Engineer: A lysine juts from a helix of our target, the LPP20 lipoprotein from Phocaeicola, offering both a positive tip and a nonpolar stem. How does the minibinder sit against it?

The target sequence is MKYYKFIYFLAFVLGMSTWAQAQSTPCTGNAYSTNADFFRASASAQSGDATASKKKAVIAARTAITSQIKAKAEMAAKSQKKFGNAEWEQFSDLIHMATQQEAANLKVICENSRQSGGKYKTNVVVELPKAGVLSTIINQIKSDDKLKGLFEESQFKQAF

The starting binder is LEVLKKFDRALEKAYDKLKREKQDVKDKGPGEQDQRLVRLLEKEIKKNKEVIERQKKHLRELQ

Backbone model:
Amino acid sequence: MKYYKFIYFLAFVLGMSTWAQAQSTPCTGNAYSTNADFFRASASAQSGDATASKKKAVIAARTAITSQIKAKAEMAAKSQKKFGNAEWEQFSDLIHMATQQEAANLKVICENSRQSGGKYKTNVVVELPKAGVLSTIINQIKSDDKLKGLFEESQFKQAF
Amino acid sequence: LEVLKKFDRALEKAYDKLKREKQDVKDKGPGEQDQRLVRLLEKEIKKNKEVIERQKKHLRELQ
Repeated sequence: MKYYKFIYFLAFVLGMSTWAQAQSTPCTGNAYSTNADFFRASASAQSGDATASKKKAVIAARTAITSQIKAKAEMAAKSQKKFGNAEWEQFSDLIHMATQQEAANLKVICENSRQSGGKYKTNVVVELPKAGVLSTIINQIKSDDKLKGLFEESQFKQAF
Repeated sequence: LEVLKKFDRALEKAYDKLKREKQDVKDKGPGEQDQRLVRLLEKEIKKNKEVIERQKKHLRELQ
């Protein structure tokens, strides 16, 4: 009984946060977050030109999503117990290359532009399917004669 | 080997795109946020160039 006031307060705060997100902050909320199937990233940018504000926002969002992908892939790479320092260096380069290749395929799933004070502000959310990113990384590693013999694919897939 | 060369070409395309984007950001707005974005693009361009050079060396060693 002494926690029922805390429970009501928590429910009230959650309800207000949801309402505020739906009305005042475009391209936000759990629908636009990284989940089990997609990497997602958001960004915003301003410019005196509406087209430029979108381009800058997409560049910033692409930088954020590629950073997420590389971090996830490098953490999953810790599953590779047979790699020494040289193999780690090459693996890191292959992850970078795969990430840059997949970034060309990113999809804008939300875009909102508004004008305020003579400037345009654009919010975007971008996404990449995790399965496609994973497949590209694995294909690059398996194409490398030095790494393919040491690579533990099932362990990498589980950790990714 | 042919698959690795395809990936190298894709990375060179990304490098060239990043250089164009950096110039576009510079041309369209000299704001503080734009300077941060230019610095991020410069870091990514430098990283791509480093990886390109290492992969060229790596491919020569495989051939």

Analyst: Every structure and binding effect here is computed, not measured. That lysine, K56, shares a basic stretch of the target with K55 and R62, surrounding nonpolar I59. The binder lays two helices across this stretch and a neighboring surface that includes target D93, H96, M97 and Q100.

Engineer: What does K28I do in the binder's first helix?

Analyst: It is predicted to be neutral. The lysine touches target A52 and sits near the like charge of K55. Isoleucine removes that repulsion and rests against target A52, K55 and K56, but binder L37 loses touch with K56, so the effects may cancel.

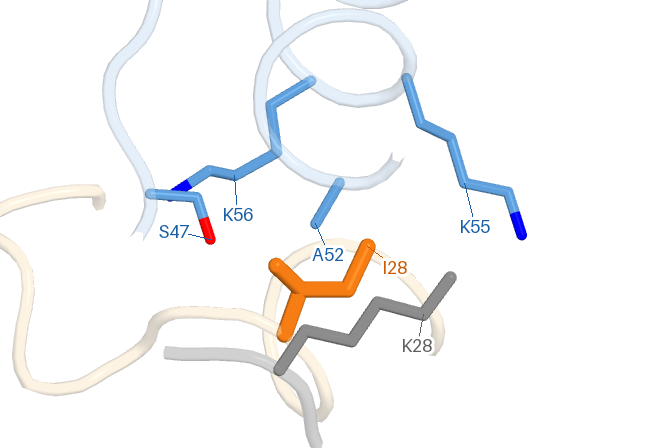
Binder replacement K28I, with the old side chain in gray, the new one in orange, and target S47, A52, K55 and K56 in blue. The close-ups each come from a single predicted structure, whose polar contacts are dashed; the text goes by what most predictions agree on, which may be fewer bonds.

Engineer: And F7M, near the start of that helix?

Analyst: The modelled interaction is about as strong as before. Phenylalanine lies against target Q101 and Q140. Flexible methionine keeps Q140 and reaches the nonpolar L94 and M97 instead of Q101, apparently an even exchange.

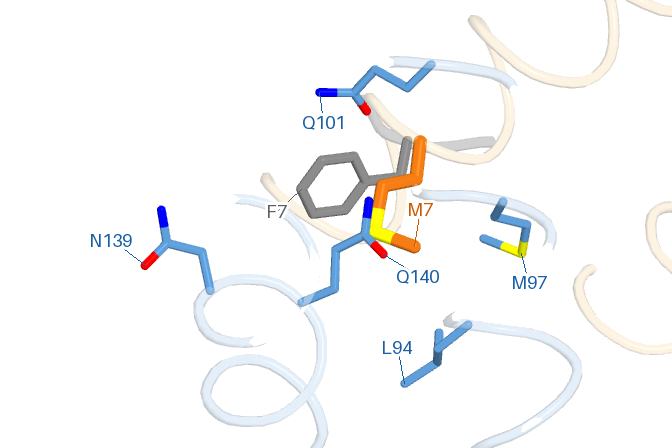
F7M beside target L94, M97, Q101 and Q140.

Engineer: What about F7H?

Analyst: Affinity is expected to stay about level. Histidine remains against target Q140 and forms hydrogen bonds with both Q101 and Q140. Those bonds may only repay the cost of taking polar groups out of water.

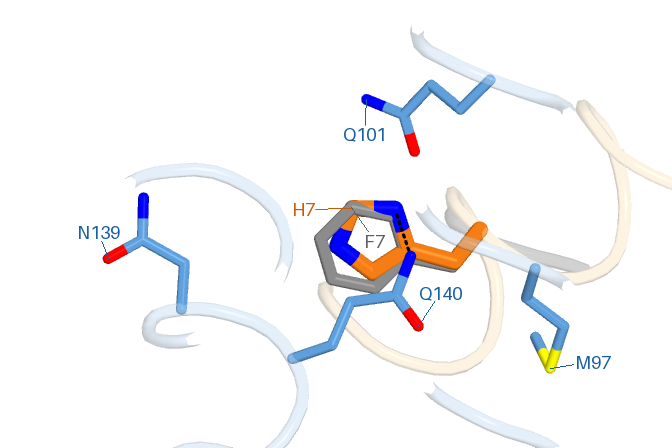
F7H with target M97, Q101, N139 and Q140.

Engineer: How does H58Y fare in the second helix?

Analyst: This replacement is predicted to be neutral. Histidine hydrogen-bonds to target Q90 and D144 and touches K146. Tyrosine keeps the D144 bond and still leans on Q90, but gives up the Q90 bond and the K146 contact. Either ring seems acceptable.

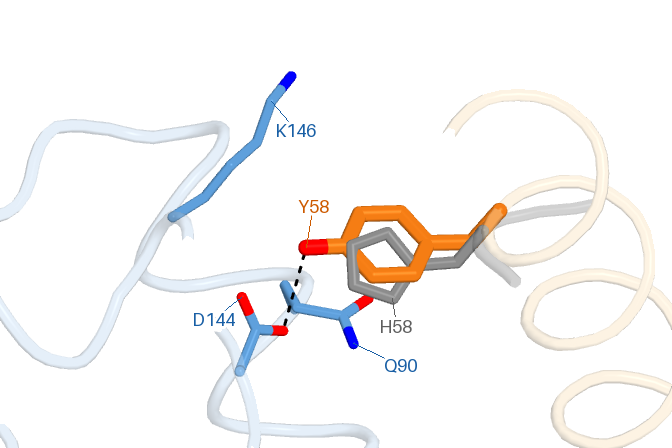
H58Y near target Q90, D144 and K146.

Engineer: What happens with K28L?

Analyst: Predicted binding hardly moves. Like isoleucine, leucine removes the charge and touches target A52, K55 and K56, while its backbone hydrogen-bonds to S47. Binder L37 again loses target K56. Extra nonpolar contact here seems to bring no net benefit.

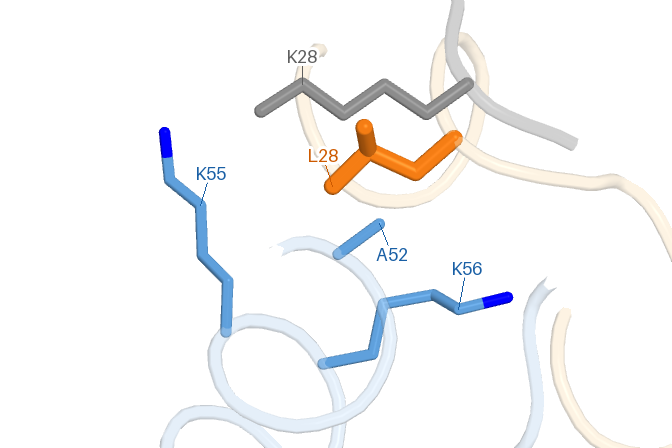
K28L alongside target A52, K55 and K56.

Engineer: And E21Q, in the first helix?

Analyst: It is expected to leave affinity much the same. Glutamine retains the contact with target I59 but loses glutamate's salt bridge to R62. Binder E44 pairs with that arginine instead, which may compensate.

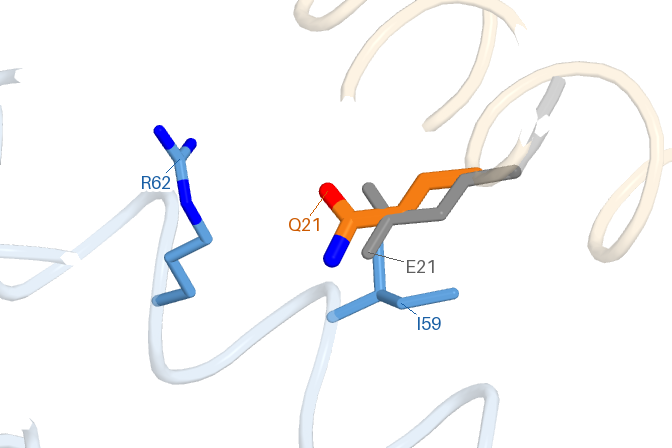
E21Q with target I59 and R62.

Engineer: What does E21Y do?

Analyst: It is predicted to diminish binding. Tyrosine gives up both target I59 and the R62 salt bridge, settling against K56, and the binder shifts. Since glutamine is tolerated, lost charge alone is an unlikely cause. The bulky ring probably fits poorly beside I59.

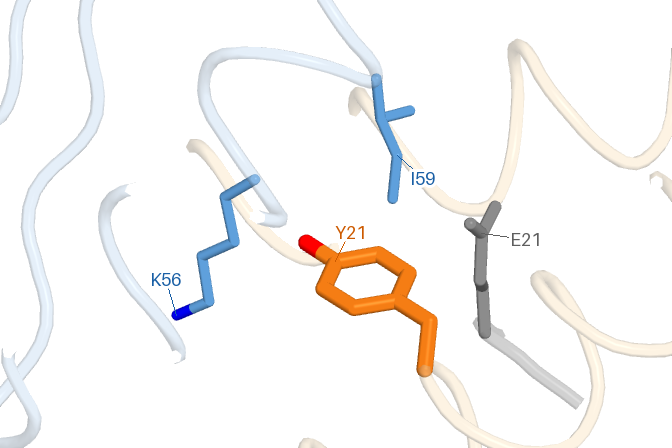
E21Y with target K56 and I59, the old binder superimposed on the new pose.

Engineer: How about R54M, in the second helix?

Analyst: The modelled interaction gets weaker. Arginine forms a salt bridge with target D93, which uncharged methionine only grazes. Binder Q55 also loses its hydrogen bond to target Q90. Binder K47 takes up the pairing with D93, but apparently cannot make up the difference.

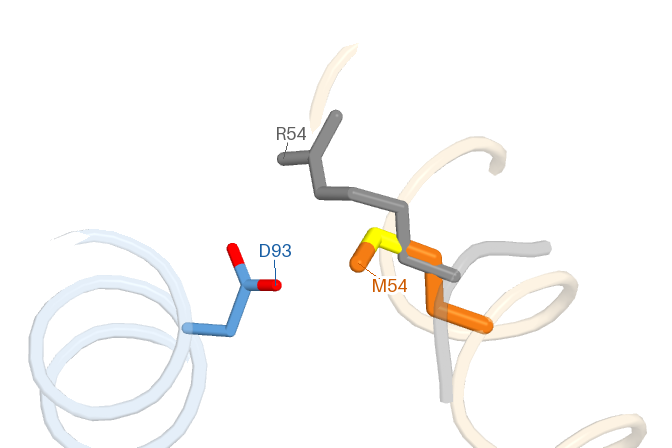
R54M and target D93.

Engineer: What comes of D8G+E44N?

Analyst: The pair is predicted to be neutral. Binder position 8, in the first helix, scarcely reaches target M97 with either residue. In the second helix, E44 hydrogen-bonds to target Q100, while the shorter asparagine merely brushes T63. That bond looks dispensable, at least in this combination.

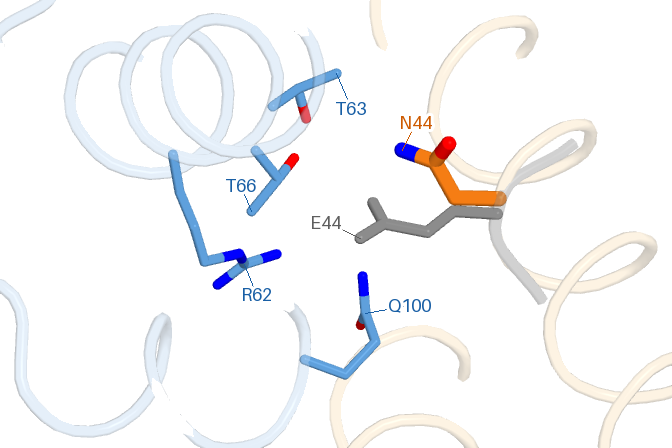
E44N among target R62, T63, T66 and Q100.

Engineer: And L37H+N48D, both in the second helix?

Analyst: Together they are expected to reduce affinity sharply. Leucine nestles against target K56, I59 and A60, whereas histidine keeps only K56. Aspartate preserves asparagine's hydrogen bond to target H96 but loses Q100, and the pose shifts. Poorer nonpolar packing and an added interface charge are both plausible causes, and this trial cannot separate them.

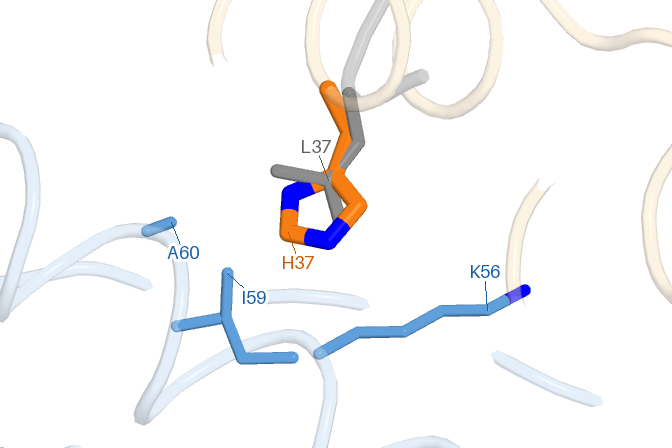
L37H beside target K56, I59 and A60.

Engineer: What is the result of R54Y?

Analyst: It is predicted to be deleterious. Tyrosine finds no lasting partner, and arginine's salt bridge to target D93 is gone. As with methionine, binder K47 pairs with D93 and binder Q55 loses its bond to target Q90. Both trials suggest that position 54 needs a long, positive side chain.

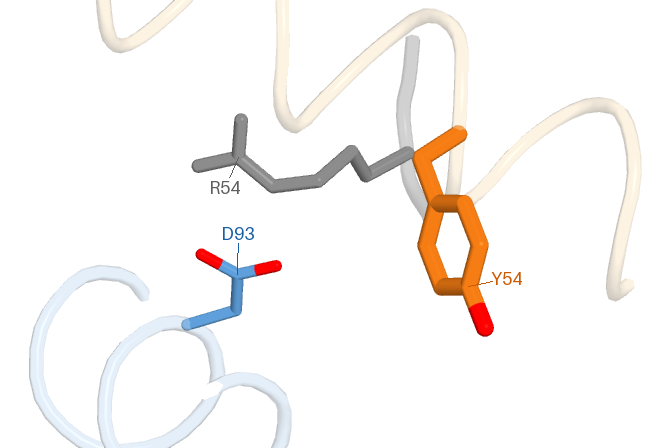
R54Y with target D93.

Engineer: How does L41W fare, in the same helix?

Analyst: The modelled interaction gets much weaker. Both residues touch target I59, but with tryptophan the binder moves, and its V3 and L4 come away from target S143. The large ring probably cannot fit the space leucine occupies without displacing the helices.

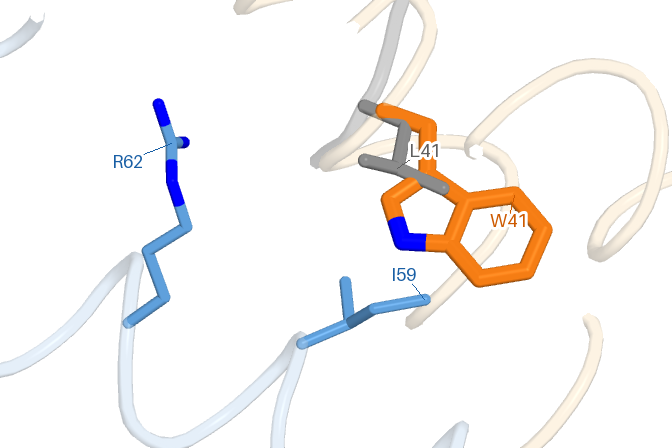
L41W near target I59 and R62.

Engineer: What about E21Y+D34Q?

Analyst: This pair is predicted to diminish binding greatly. Beforehand, binder E21 and D34 form salt bridges with target R62 and K56, respectively. The variant cannot be placed reliably, so no new contacts explain the result. It fares worse than E21Y alone, suggesting that D34Q adds harm in this setting.

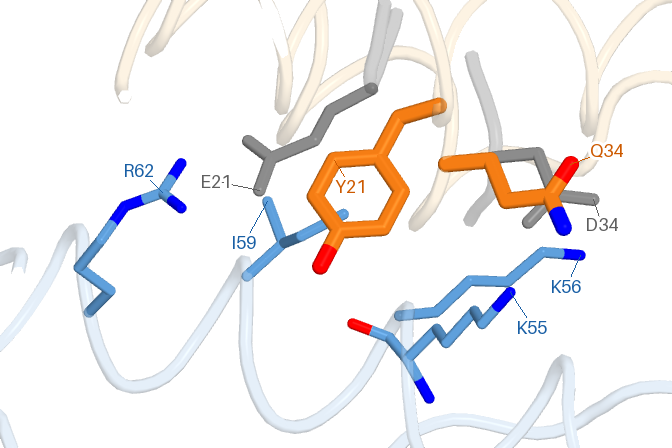
E21Y+D34Q overlaid on the earlier design's pose, with target K55, K56, I59 and R62.

Engineer: And D34N, early in the second helix?

Analyst: It is predicted to boost binding, and it carries forward as the best design so far. The salt bridge to target K56 becomes a hydrogen bond. Neighboring binder Q33 now bonds to K56 too, and swaps the backbone of target S44 for that of Q46. Binder K28 also no longer sits close to target K55. This local rearrangement may outweigh the lost charge pair.

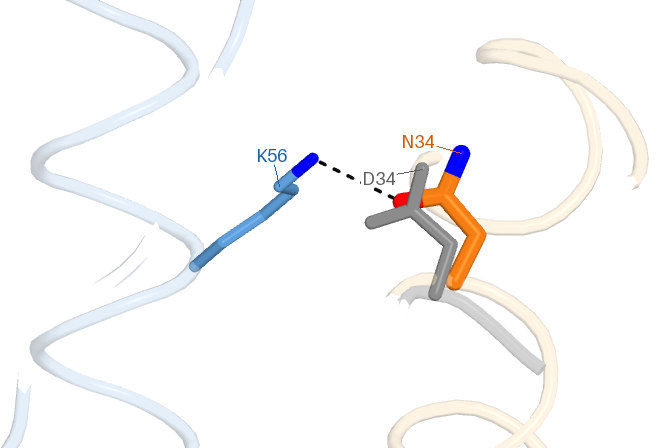
D34N beside target K56.

Engineer: On that design, what does F7Q do?

Analyst: Expected affinity is essentially unchanged. Glutamine keeps phenylalanine's contacts with target Q101 and Q140 and adds hydrogen bonds to both, while binder N48 loses its packing against target Q100. As with histidine, extra polar bonds bring no evident advantage.

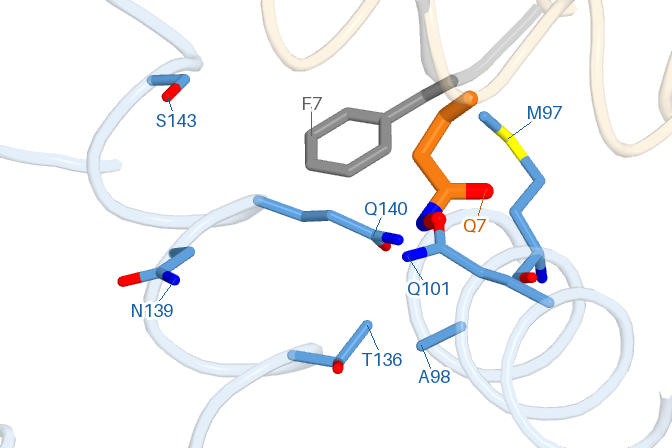
F7Q among target M97, Q101, Q140 and S143.

Engineer: What happens with K28D?

Analyst: It is expected to enhance affinity, so it joins D34N in the best design so far. Here the lysine only skims target A52, whereas aspartate hydrogen-bonds to S47 and forms a salt bridge with K56. The isoleucine and leucine trials suggest that removing the positive charge is not enough and that attraction matters, although both were made with binder D34 still present.

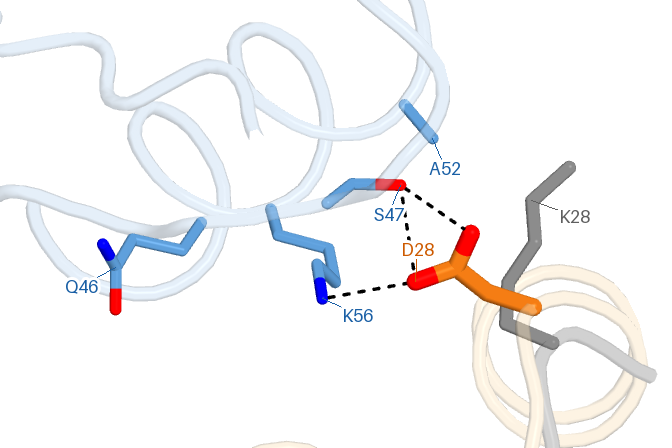
K28D with target Q46, S47, A52 and K56.

Engineer: How does H58Y behave in this background?

Analyst: The modelled interaction holds steady, and histidine stays. Both rings touch target Q90 and K146 and hydrogen-bond to D144. Tyrosine adds packing against D144, and binder L40 meets target T63, without evident benefit.

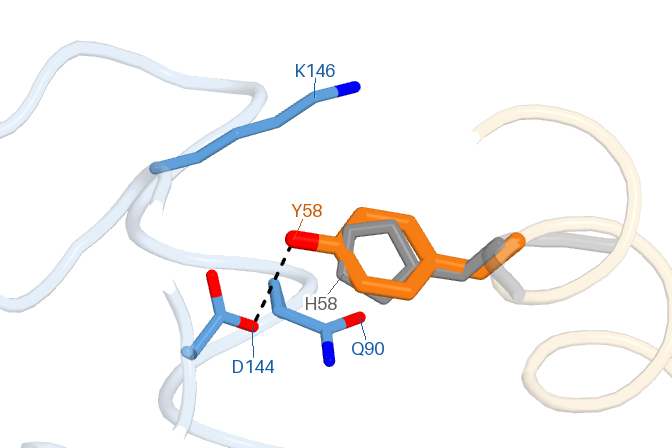
H58Y alongside target Q90, D144 and K146.

Engineer: And F7A+D8I?

Analyst: The pair is predicted to be beneficial, and both replacements are kept. Alanine touches target M97, where phenylalanine lay against Q101 and Q140. Position 8 still hardly reaches M97. Binder V3, A10 and L11 gain contacts with target Q140, Q101 and H96, respectively, though others lapse, including binder N48's bond to target Q100. A smaller residue may let the helix settle closer, and replacing aspartate may steady it, but neither replacement can be credited alone.

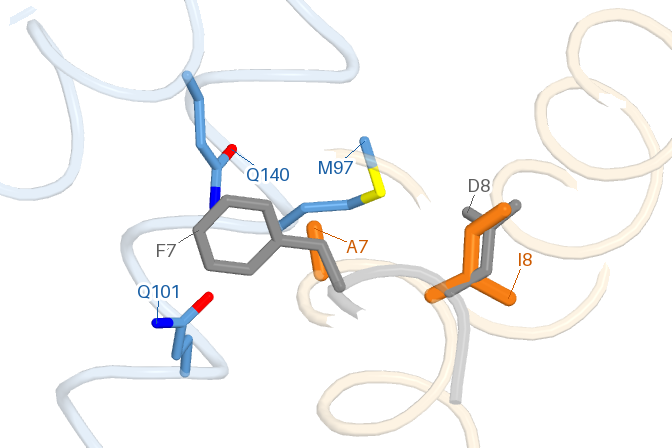
F7A+D8I near target M97, Q101 and Q140.

Engineer: Which design ranks highest overall?

Analyst: The one carrying F7A+D8I+K28D+D34N. It is predicted to bind far better than the start, and its interface is modelled with confidence.

Its sequence is LEVLKKAIRALEKAYDKLKREKQDVKDDGPGEQNQRLVRLLEKEIKKNKEVIERQKKHLRELQ

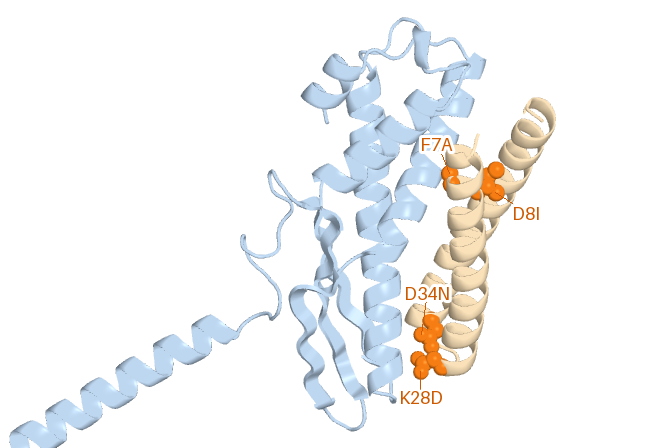
The whole final complex, with the target pale blue, the binder pale orange and the side chains that differ from the start as orange spheres.

Engineer: So what does this target want from a binder?

Analyst: The predictions favor a polar network around target K56, with aspartate at binder position 28, glutamine at 33 and asparagine at 34. Beside target K56 and I59, they favor keeping leucines at binder 37 and 41, with glutamate or glutamine at 21. On the neighboring surface, they favor binder R54 paired with target D93. The best design also bonds N48 to target H96 and covers target H96 and M97 with nonpolar L11 and V51.

Alanine at binder 7 and isoleucine at 8 are favored as a pair, while added hydrogen bonds at 7 or a larger ring at 58 bring no predicted gain. The changes to avoid, by these predictions, are bulky aromatics at binder 21 and 41, uncharged replacements at 54, and the combination L37H+N48D.